Designing a minibinder against sirohydrochlorin cobaltochelatase

The starting design is a 75-residue minibinder set against a strand, a helix and their connecting loop in sirohydrochlorin cobaltochelatase from Apatococcus. Nothing here is measured: every structure and every effect on binding is computed.

Target sequence: MAPAEGQASPAAPGETAVVVVDHGSRRSEANDMLFDFVELYRRQTGRSMVEGAHMELASPSIADAISKCADAGAKHIIIAPYFLSRGRHIQEDIPRMVQEAAEKHPGISCRIAKPIGIDNLMADLIEKRVQDASEA

Starting design: QIPVFNLGLFSPAQRREARRLLRRVRRNPGSRAARAAAVRFFRQVAREQGFEDDEELATFVQNAFNWGRRHLRRQ

In silico complex, binder last:
């Protein structure tokens, strides 16, 4: 169980950043909603390094957010796709964009989390919203 | 999860081996031996980084080959 020689030690919790990524929109209101979610996420988790990014159509880009995390001292970045399903963006576009951006920051590890997708927590949220609508 | 390939996370010895293996694949595109050696090496590096699922390992290896095509010259 000893770690392999030459393998980097896990980073301290304060060295991990999260980048929440949506598609991006020409509508500024939609783009603003991502950052409202990011602020909620910071509050609920206590994480200090959380950024939002848009895959396209708006700033900041994935590359911009990764660079900002690097400037803030991140050693690990988890890309969290704010997408409901695994379409071409999840399977091809986001991985390519993250790979290209990460190459500019040797020494920073990046990983892409699963999208929201199918999850018990999402089912609970939807049922709550259905119940709320039923009470009208 | 989706692995992201970053050569900067390799040890110096691993970086040298990665480049050697990827150049060999680039120079010998039909060589099964060159590809197999690279696949074996990058699967092991992926496991060291905590990826164990076959899909994750395959993705890591594909990313390494993609990196080689973008950054290493055929000579």
């Amino acid at each position: 169980m000893a770690p392999a020689e030459g393998q980097a030690s896990p980073a301290a919790p304060g060295e991990t950043a999260v980048v929440v990524v949506d598609h991006g929109s020409r509508r500024s209101e939609a783009n603003d909603m991502l950052f409202d979610f990011v602020e909620l996420y910071r509050r609920q988790t206590g994480r200090s390094m959380v950024e939002g990014a848009h895959m396209e159509l708006a700033s900041p880009s994935i590359a911009d957010a990764i660079s900002k995390c690097a400037d803030a001292g991140a050693k690990h970045i988890i890309i969290a796709p704010y997408f409901l399903s695994r379409g071409r963006h999840i399977q091809e576009d986001i991985p390519r964009m993250v790979q290209e951006a990460a190459e500019k920051h040797p020494g920073i590890s990046c990983r892409i989390a699963k999208p929201i997708g199918i999850d018990n927590l999402m089912a609970d949220l939807i049922e709550k919203r259905v119940q709320d609508a039923s009470e009208a | 999860q989706i692995p992201v390939f970053n050569l900067g996370l390799f040890s110096p010895a691993q970086r040298r081996e990665a480049r050697r293996l990827l150049r060999r694949v680039r120079r010998n595109p039909g060589s099964r031996a060159a590809r197999a050696a690279a696949v074996r090496f990058f699967r092991q590096v992926a496991r060291e980084q905590g990826f164990e699922d076959d899909e994750e390992l395959a993705t890591f290896v594909q990313n390494a080959f993609n990196w080689g095509r973008r950054h290493l010259r055929r000579q």

The binder's first strand pairs with the target's through a backbone hydrogen bond from Ile2 to target Ile112, while binder Val4 packs against target Val98, Gln99, Cys110 and Ile112. Next, binder Asn6 and Leu9 engage the target's loop. Binder Phe51 rests on target Arg111, and Trp67 and Arg70, in the binder's third helix, meet target Glu103.

1. One would expect the P3V variant to bind more weakly than the starting design. Binder Pro3 lies in the first strand without a lasting target contact, and the valine variant cannot be placed reliably. The contacts offer no explanation.

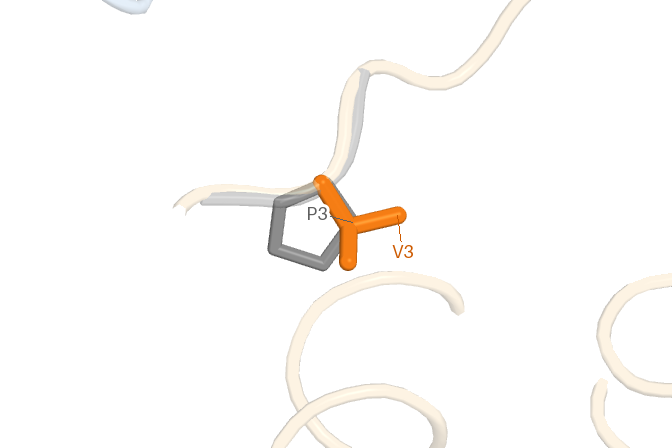
P3V, with no target residue near enough to draw; in close-ups the old side chain is gray, the new one orange and target residues blue. These views use one predicted model apiece and draw its polar contacts as dashes; the text follows the consensus of the predictions, so the two can differ.

2. The N63S variant shows better predicted binding and becomes the current lead. Asn63, in the binder's third helix, only grazes target Gln99, whereas Ser63 hydrogen-bonds to it through its backbone. Binder Asn6 gains a bond to the backbone of target Ala102, and binder Phe5 loses its bond to Gln99. The smaller side chain may let the helix settle closer.

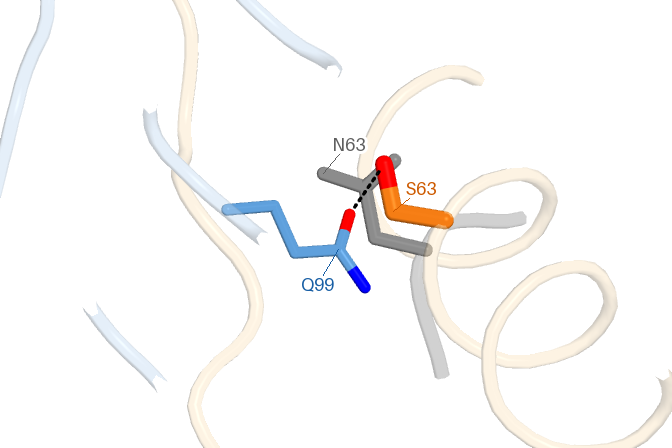
N63S beside target Gln99.

3. Following F60L, the binder is predicted to bind less tightly than the current lead. Phe60, also in the third helix, has no regular contact with the target, yet leucine leaves the pose uncertain. The larger ring may support the binder's own fold.

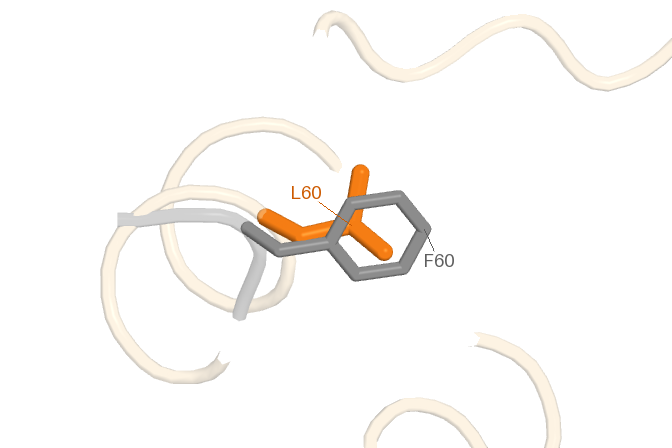
F60L, with no target residue near enough to draw.

4. With R70F in place, the modelled binder plausibly binds worse. Binder Arg70 forms a salt bridge with target Glu103, and the variant has no dependable pose. An uncharged ring cannot pair with a carboxylate, which probably accounts for the loss.

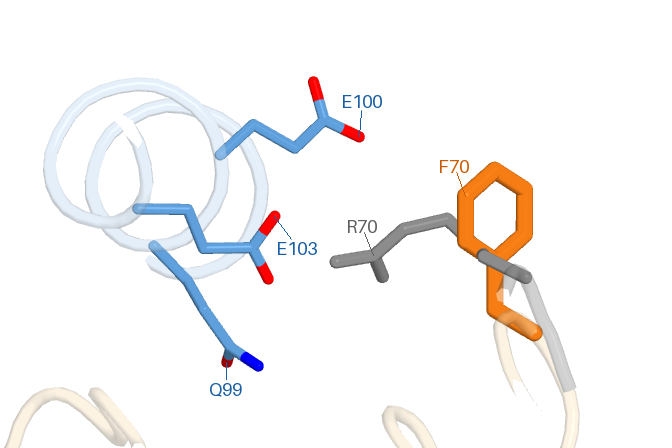
R70F with target Gln99, Glu100 and Glu103.

5. One would expect G8L to bind far more weakly than the current lead. Gly8, in the loop after the binder's strand, just brushes target Pro106, and with leucine no convincing pose emerges. A side chain here may crowd the target's loop or strain a turn that needs glycine's flexibility.

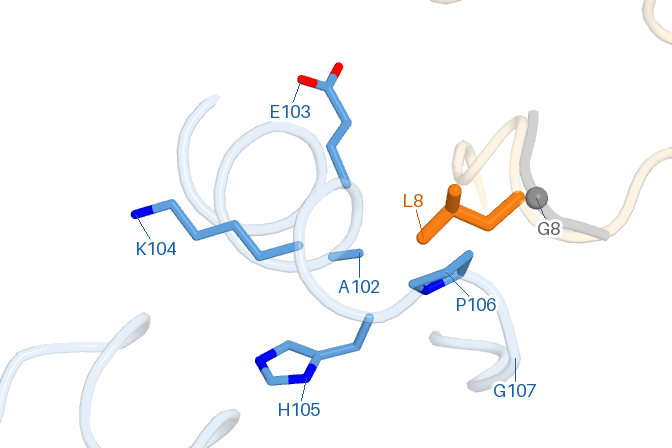
G8L laid onto the earlier design's pose, beside target residues Ala102 to Gly107.

6. The F10L variant shows improved binding in the model and is carried forward. Neither residue at this binder loop position keeps in contact with the target, so the effect is presumably indirect. Binder Phe5 regains its backbone bond to target Gln99 and binder Arg70 also bonds to Gln99, while binder Gln49 loses its backbone bond to target Arg111.

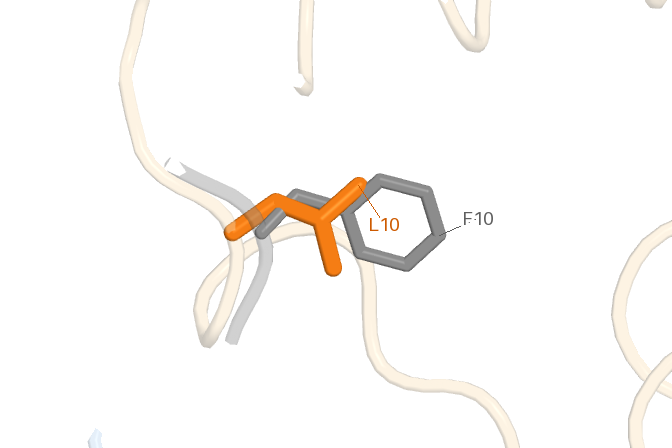
F10L, with no target residue near enough to draw.

7. Following P3V, now added to N63S+F10L, the binder is predicted to bind more tightly, and this becomes the current lead. Binder Pro3 grazes target Cys110 and Arg111, Val3 grazes only Cys110, and binder Val4 stops packing on target Val98. These contacts do not explain the gain. Valine generally suits a strand better than proline, but round 1 shows that any benefit depends on the surrounding sequence.

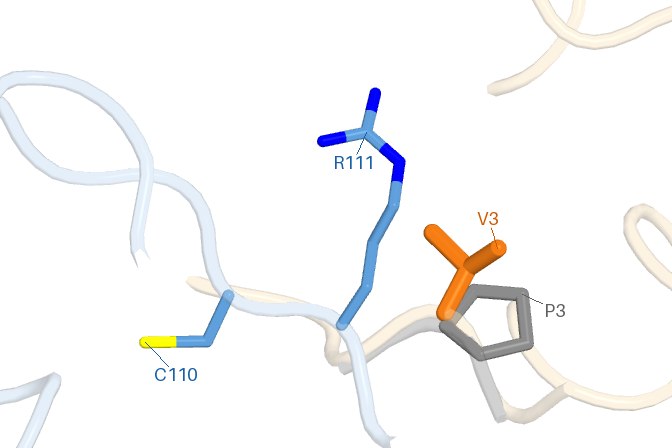
P3V beside target Cys110 and Arg111.

8. With F5Y in place, the modelled binder plausibly binds much worse. Tyrosine keeps this binder loop position's backbone bond to target Gln99, and binder Asn6 even gains packing on target Ala102. The contacts leave the drop unexplained, though the added hydroxyl may be unwelcome around the ring.

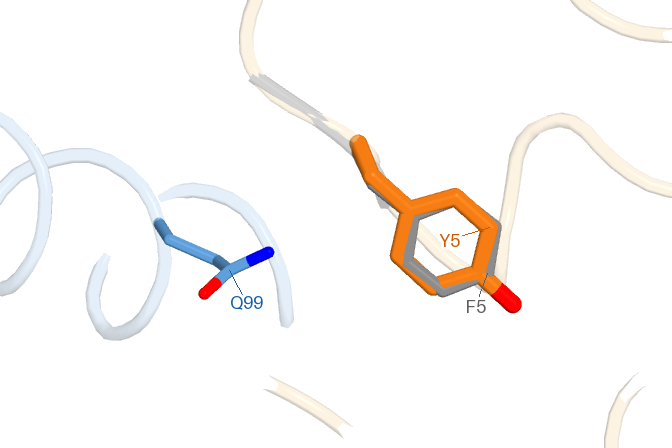
F5Y near target Gln99, with the old binder laid onto the new pose.

9. One would expect I2L to bind far more weakly than the current lead. Like isoleucine, Leu2 in the binder's strand packs on target Ile112 and pairs with its backbone, and it also reaches target Pro95. More contact need not be better. Isoleucine branches at the beta carbon, which may help hold the strand extended.

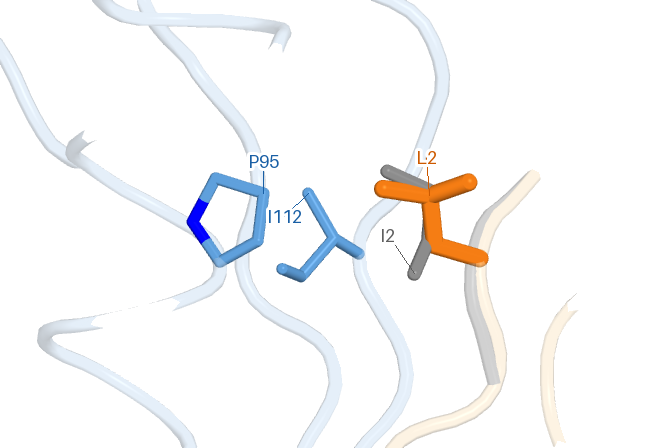
I2L with target Pro95 and Ile112.

10. The W67F variant shows essentially unchanged predicted binding, so the current lead stays. Binder Trp67 packs on target Gln99 and Glu103 and hydrogen-bonds to Glu103. Phenylalanine lacks the ring NH and keeps only the Glu103 packing, while binder His71 comes to rest against that same residue, perhaps compensating.

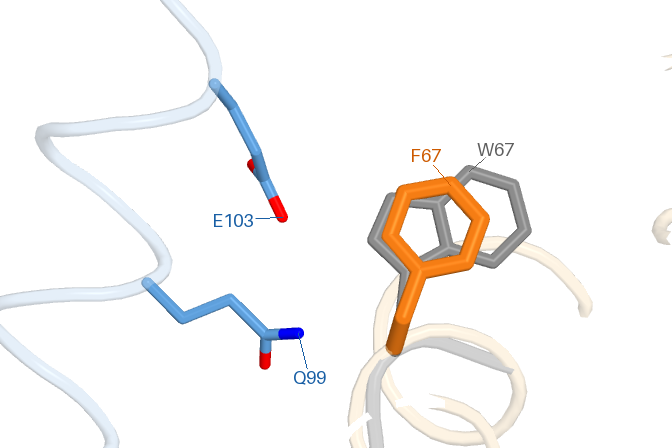
W67F with target Gln99 and Glu103, the old binder laid onto the new pose.

11. Following V39A, the binder is expected to bind about as tightly as the current lead, and the mutation is not kept. Neither side chain at this position in the binder's second helix stays in touch with the target, consistent with the neutral result.

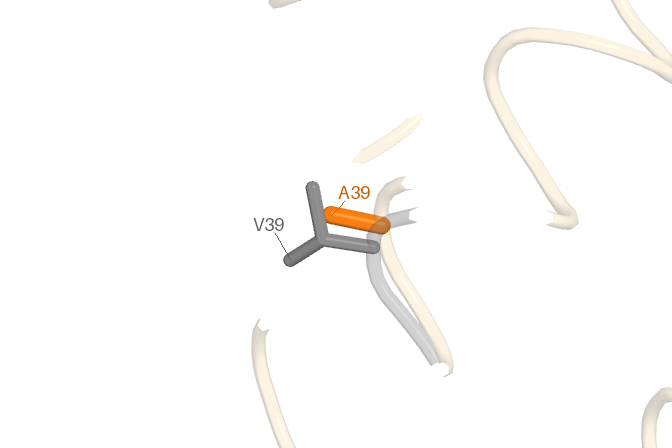
V39A, with no target residue near enough to draw.

12. With F5T in place, the modelled binder plausibly binds far worse. The backbone bond to target Gln99 again survives, and binder Val4 recovers its packing on target Val98. Since both a large and a small polar replacement do poorly, Phe5 may matter as a nonpolar support for the binder's loop.

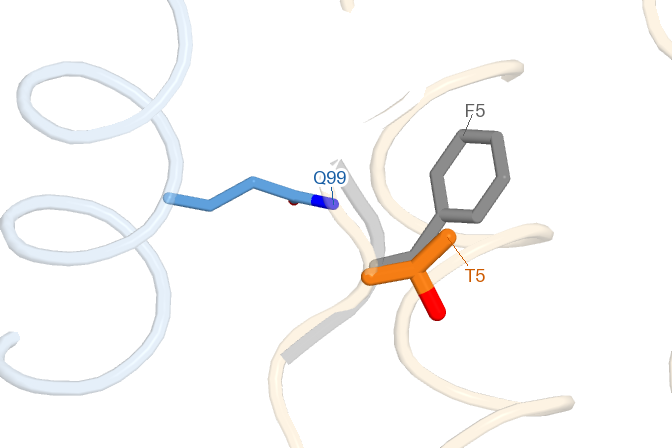
F5T near target Gln99, with the old binder laid onto the new pose.

13. One would expect V4T to bind much more weakly than the current lead. Binder Val4 packs on target Gln99, Cys110 and Ile112. Threonine retains the Gln99 contact and the backbone pairing with Cys110, but no longer packs on Cys110 or Ile112. The two side chains are similar in shape, so the likely cost is a hydroxyl in a hydrophobic patch.

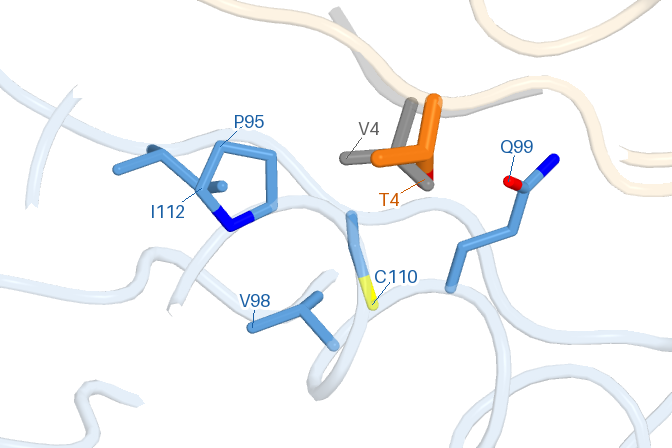
V4T among target Pro95, Val98, Gln99, Cys110 and Ile112.

14. The Q1A variant shows about the same predicted binding and is not adopted. In the current lead, the binder's terminal Gln1 only skims target Arg111, Ile112 and Lys114, and alanine skims just Ile112. These light contacts apparently contribute little.

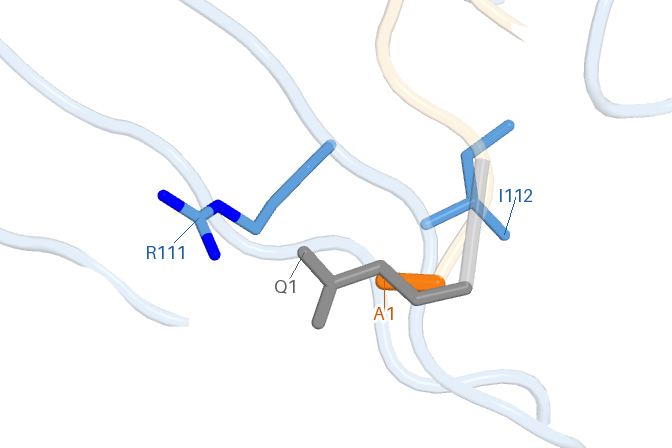
Q1A beside target Arg111 and Ile112.

15. Following E56D, the binder is predicted to bind more tightly, making this the current lead. The mutation shortens an acidic side chain in the binder's third helix while keeping its charge. Neither form makes a sustained target contact, so the interface does not explain the gain.

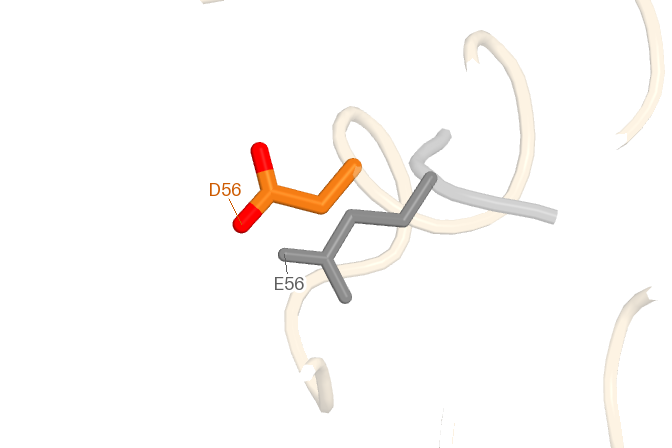
E56D, with no target residue near enough to draw.

16. With F5D in place, the modelled binder plausibly binds much worse. Binder Phe5 bonds to target Gln99 through its backbone, but the aspartate variant cannot be positioned with any certainty. A charged residue faring poorly fits the inference from tyrosine and threonine that this position prefers a nonpolar side chain.

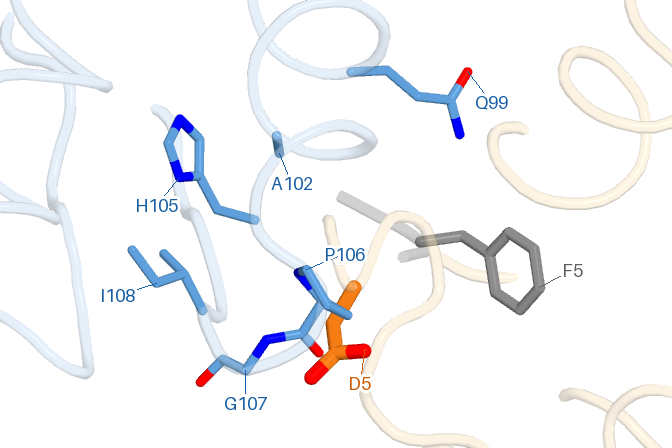
F5D laid onto the earlier design's pose, near target Gln99, Ala102 and His105 to Ile108.

17. One would expect G8Y to bind far more weakly than the current lead. Binder Gly8 lies lightly against target Pro106, and tyrosine, like leucine, leaves no reliable pose. Both results suggest that this turn cannot accommodate bulk.

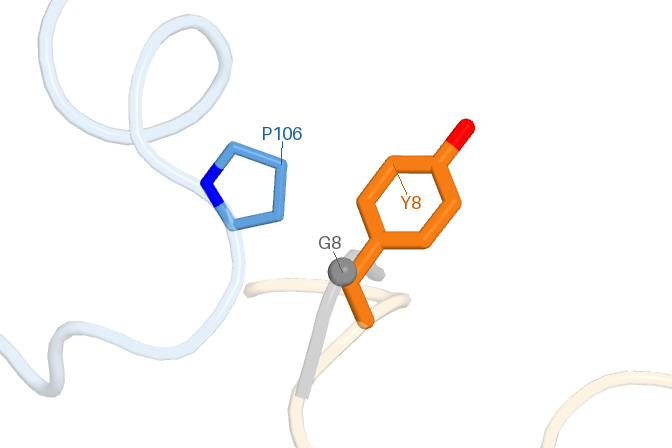
G8Y beside target Pro106.

18. The V3I variant shows practically unchanged predicted binding, and valine stays. Binder Val3 brushes target Cys110, and isoleucine also brushes Arg111. Both are beta-branched strand formers, and the extra carbon seems to add little.

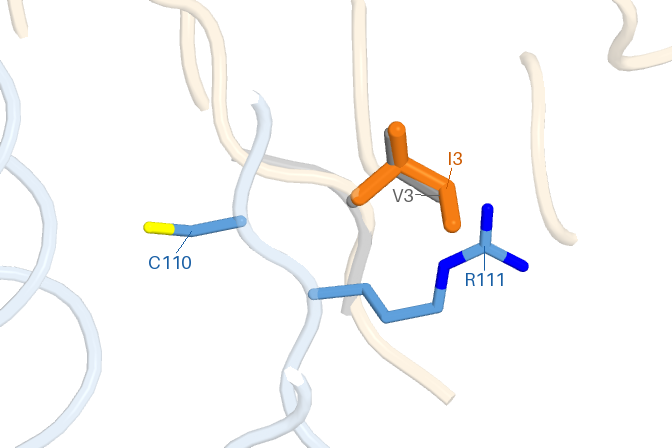
V3I beside target Cys110 and Arg111.

The best design overall carries P3V+F10L+E56D+N63S. It is predicted to bind far better than the start, with a confidently modelled interface.

Final design: QIVVFNLGLLSPAQRREARRLLRRVRRNPGSRAARAAAVRFFRQVAREQGFEDDEDLATFVQSAFNWGRRHLRRQ

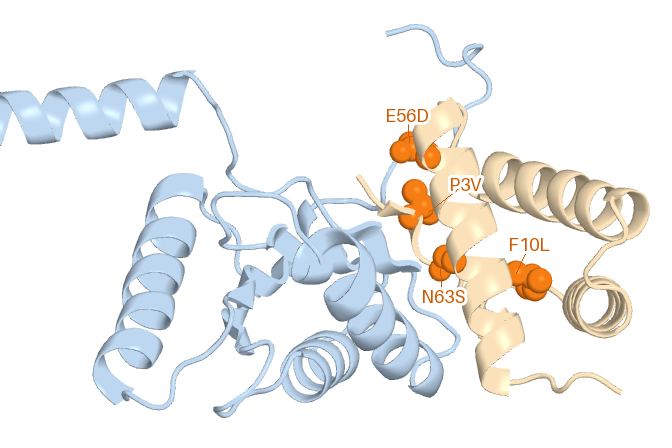
The final complex, with the target pale blue, the binder pale orange and the side chains that differ from the start as orange spheres.

Against this target, the predictions favor a binder strand whose backbone pairs with target Cys110 and Ile112, anchored by nonpolar, beta-branched Ile2 and Val4. Between them, valine or isoleucine serves in the improved background. The binder's loop does best with Phe5 and Gly8 retained, while Asn6 hydrogen-bonds to the backbone of target Ala102, His105 and Ile108 and Leu9 packs along target Gly107 to Ser109. Binder Phe51 covers target Arg111, although positions 6, 9 and 51 are untested.

Facing the target's helix, the predictions favor a small Ser63 bonding to target Gln99, an aromatic residue at binder position 67, and a positively charged Arg70 bridging to target Glu100 and Glu103. Away from direct contact, they prefer Leu10, Asp56 and Phe60 in the binder. They disfavor leucine at position 2, polar side chains at 4 and 5, bulk at 8, and trading the charge at 70 for a nonpolar ring.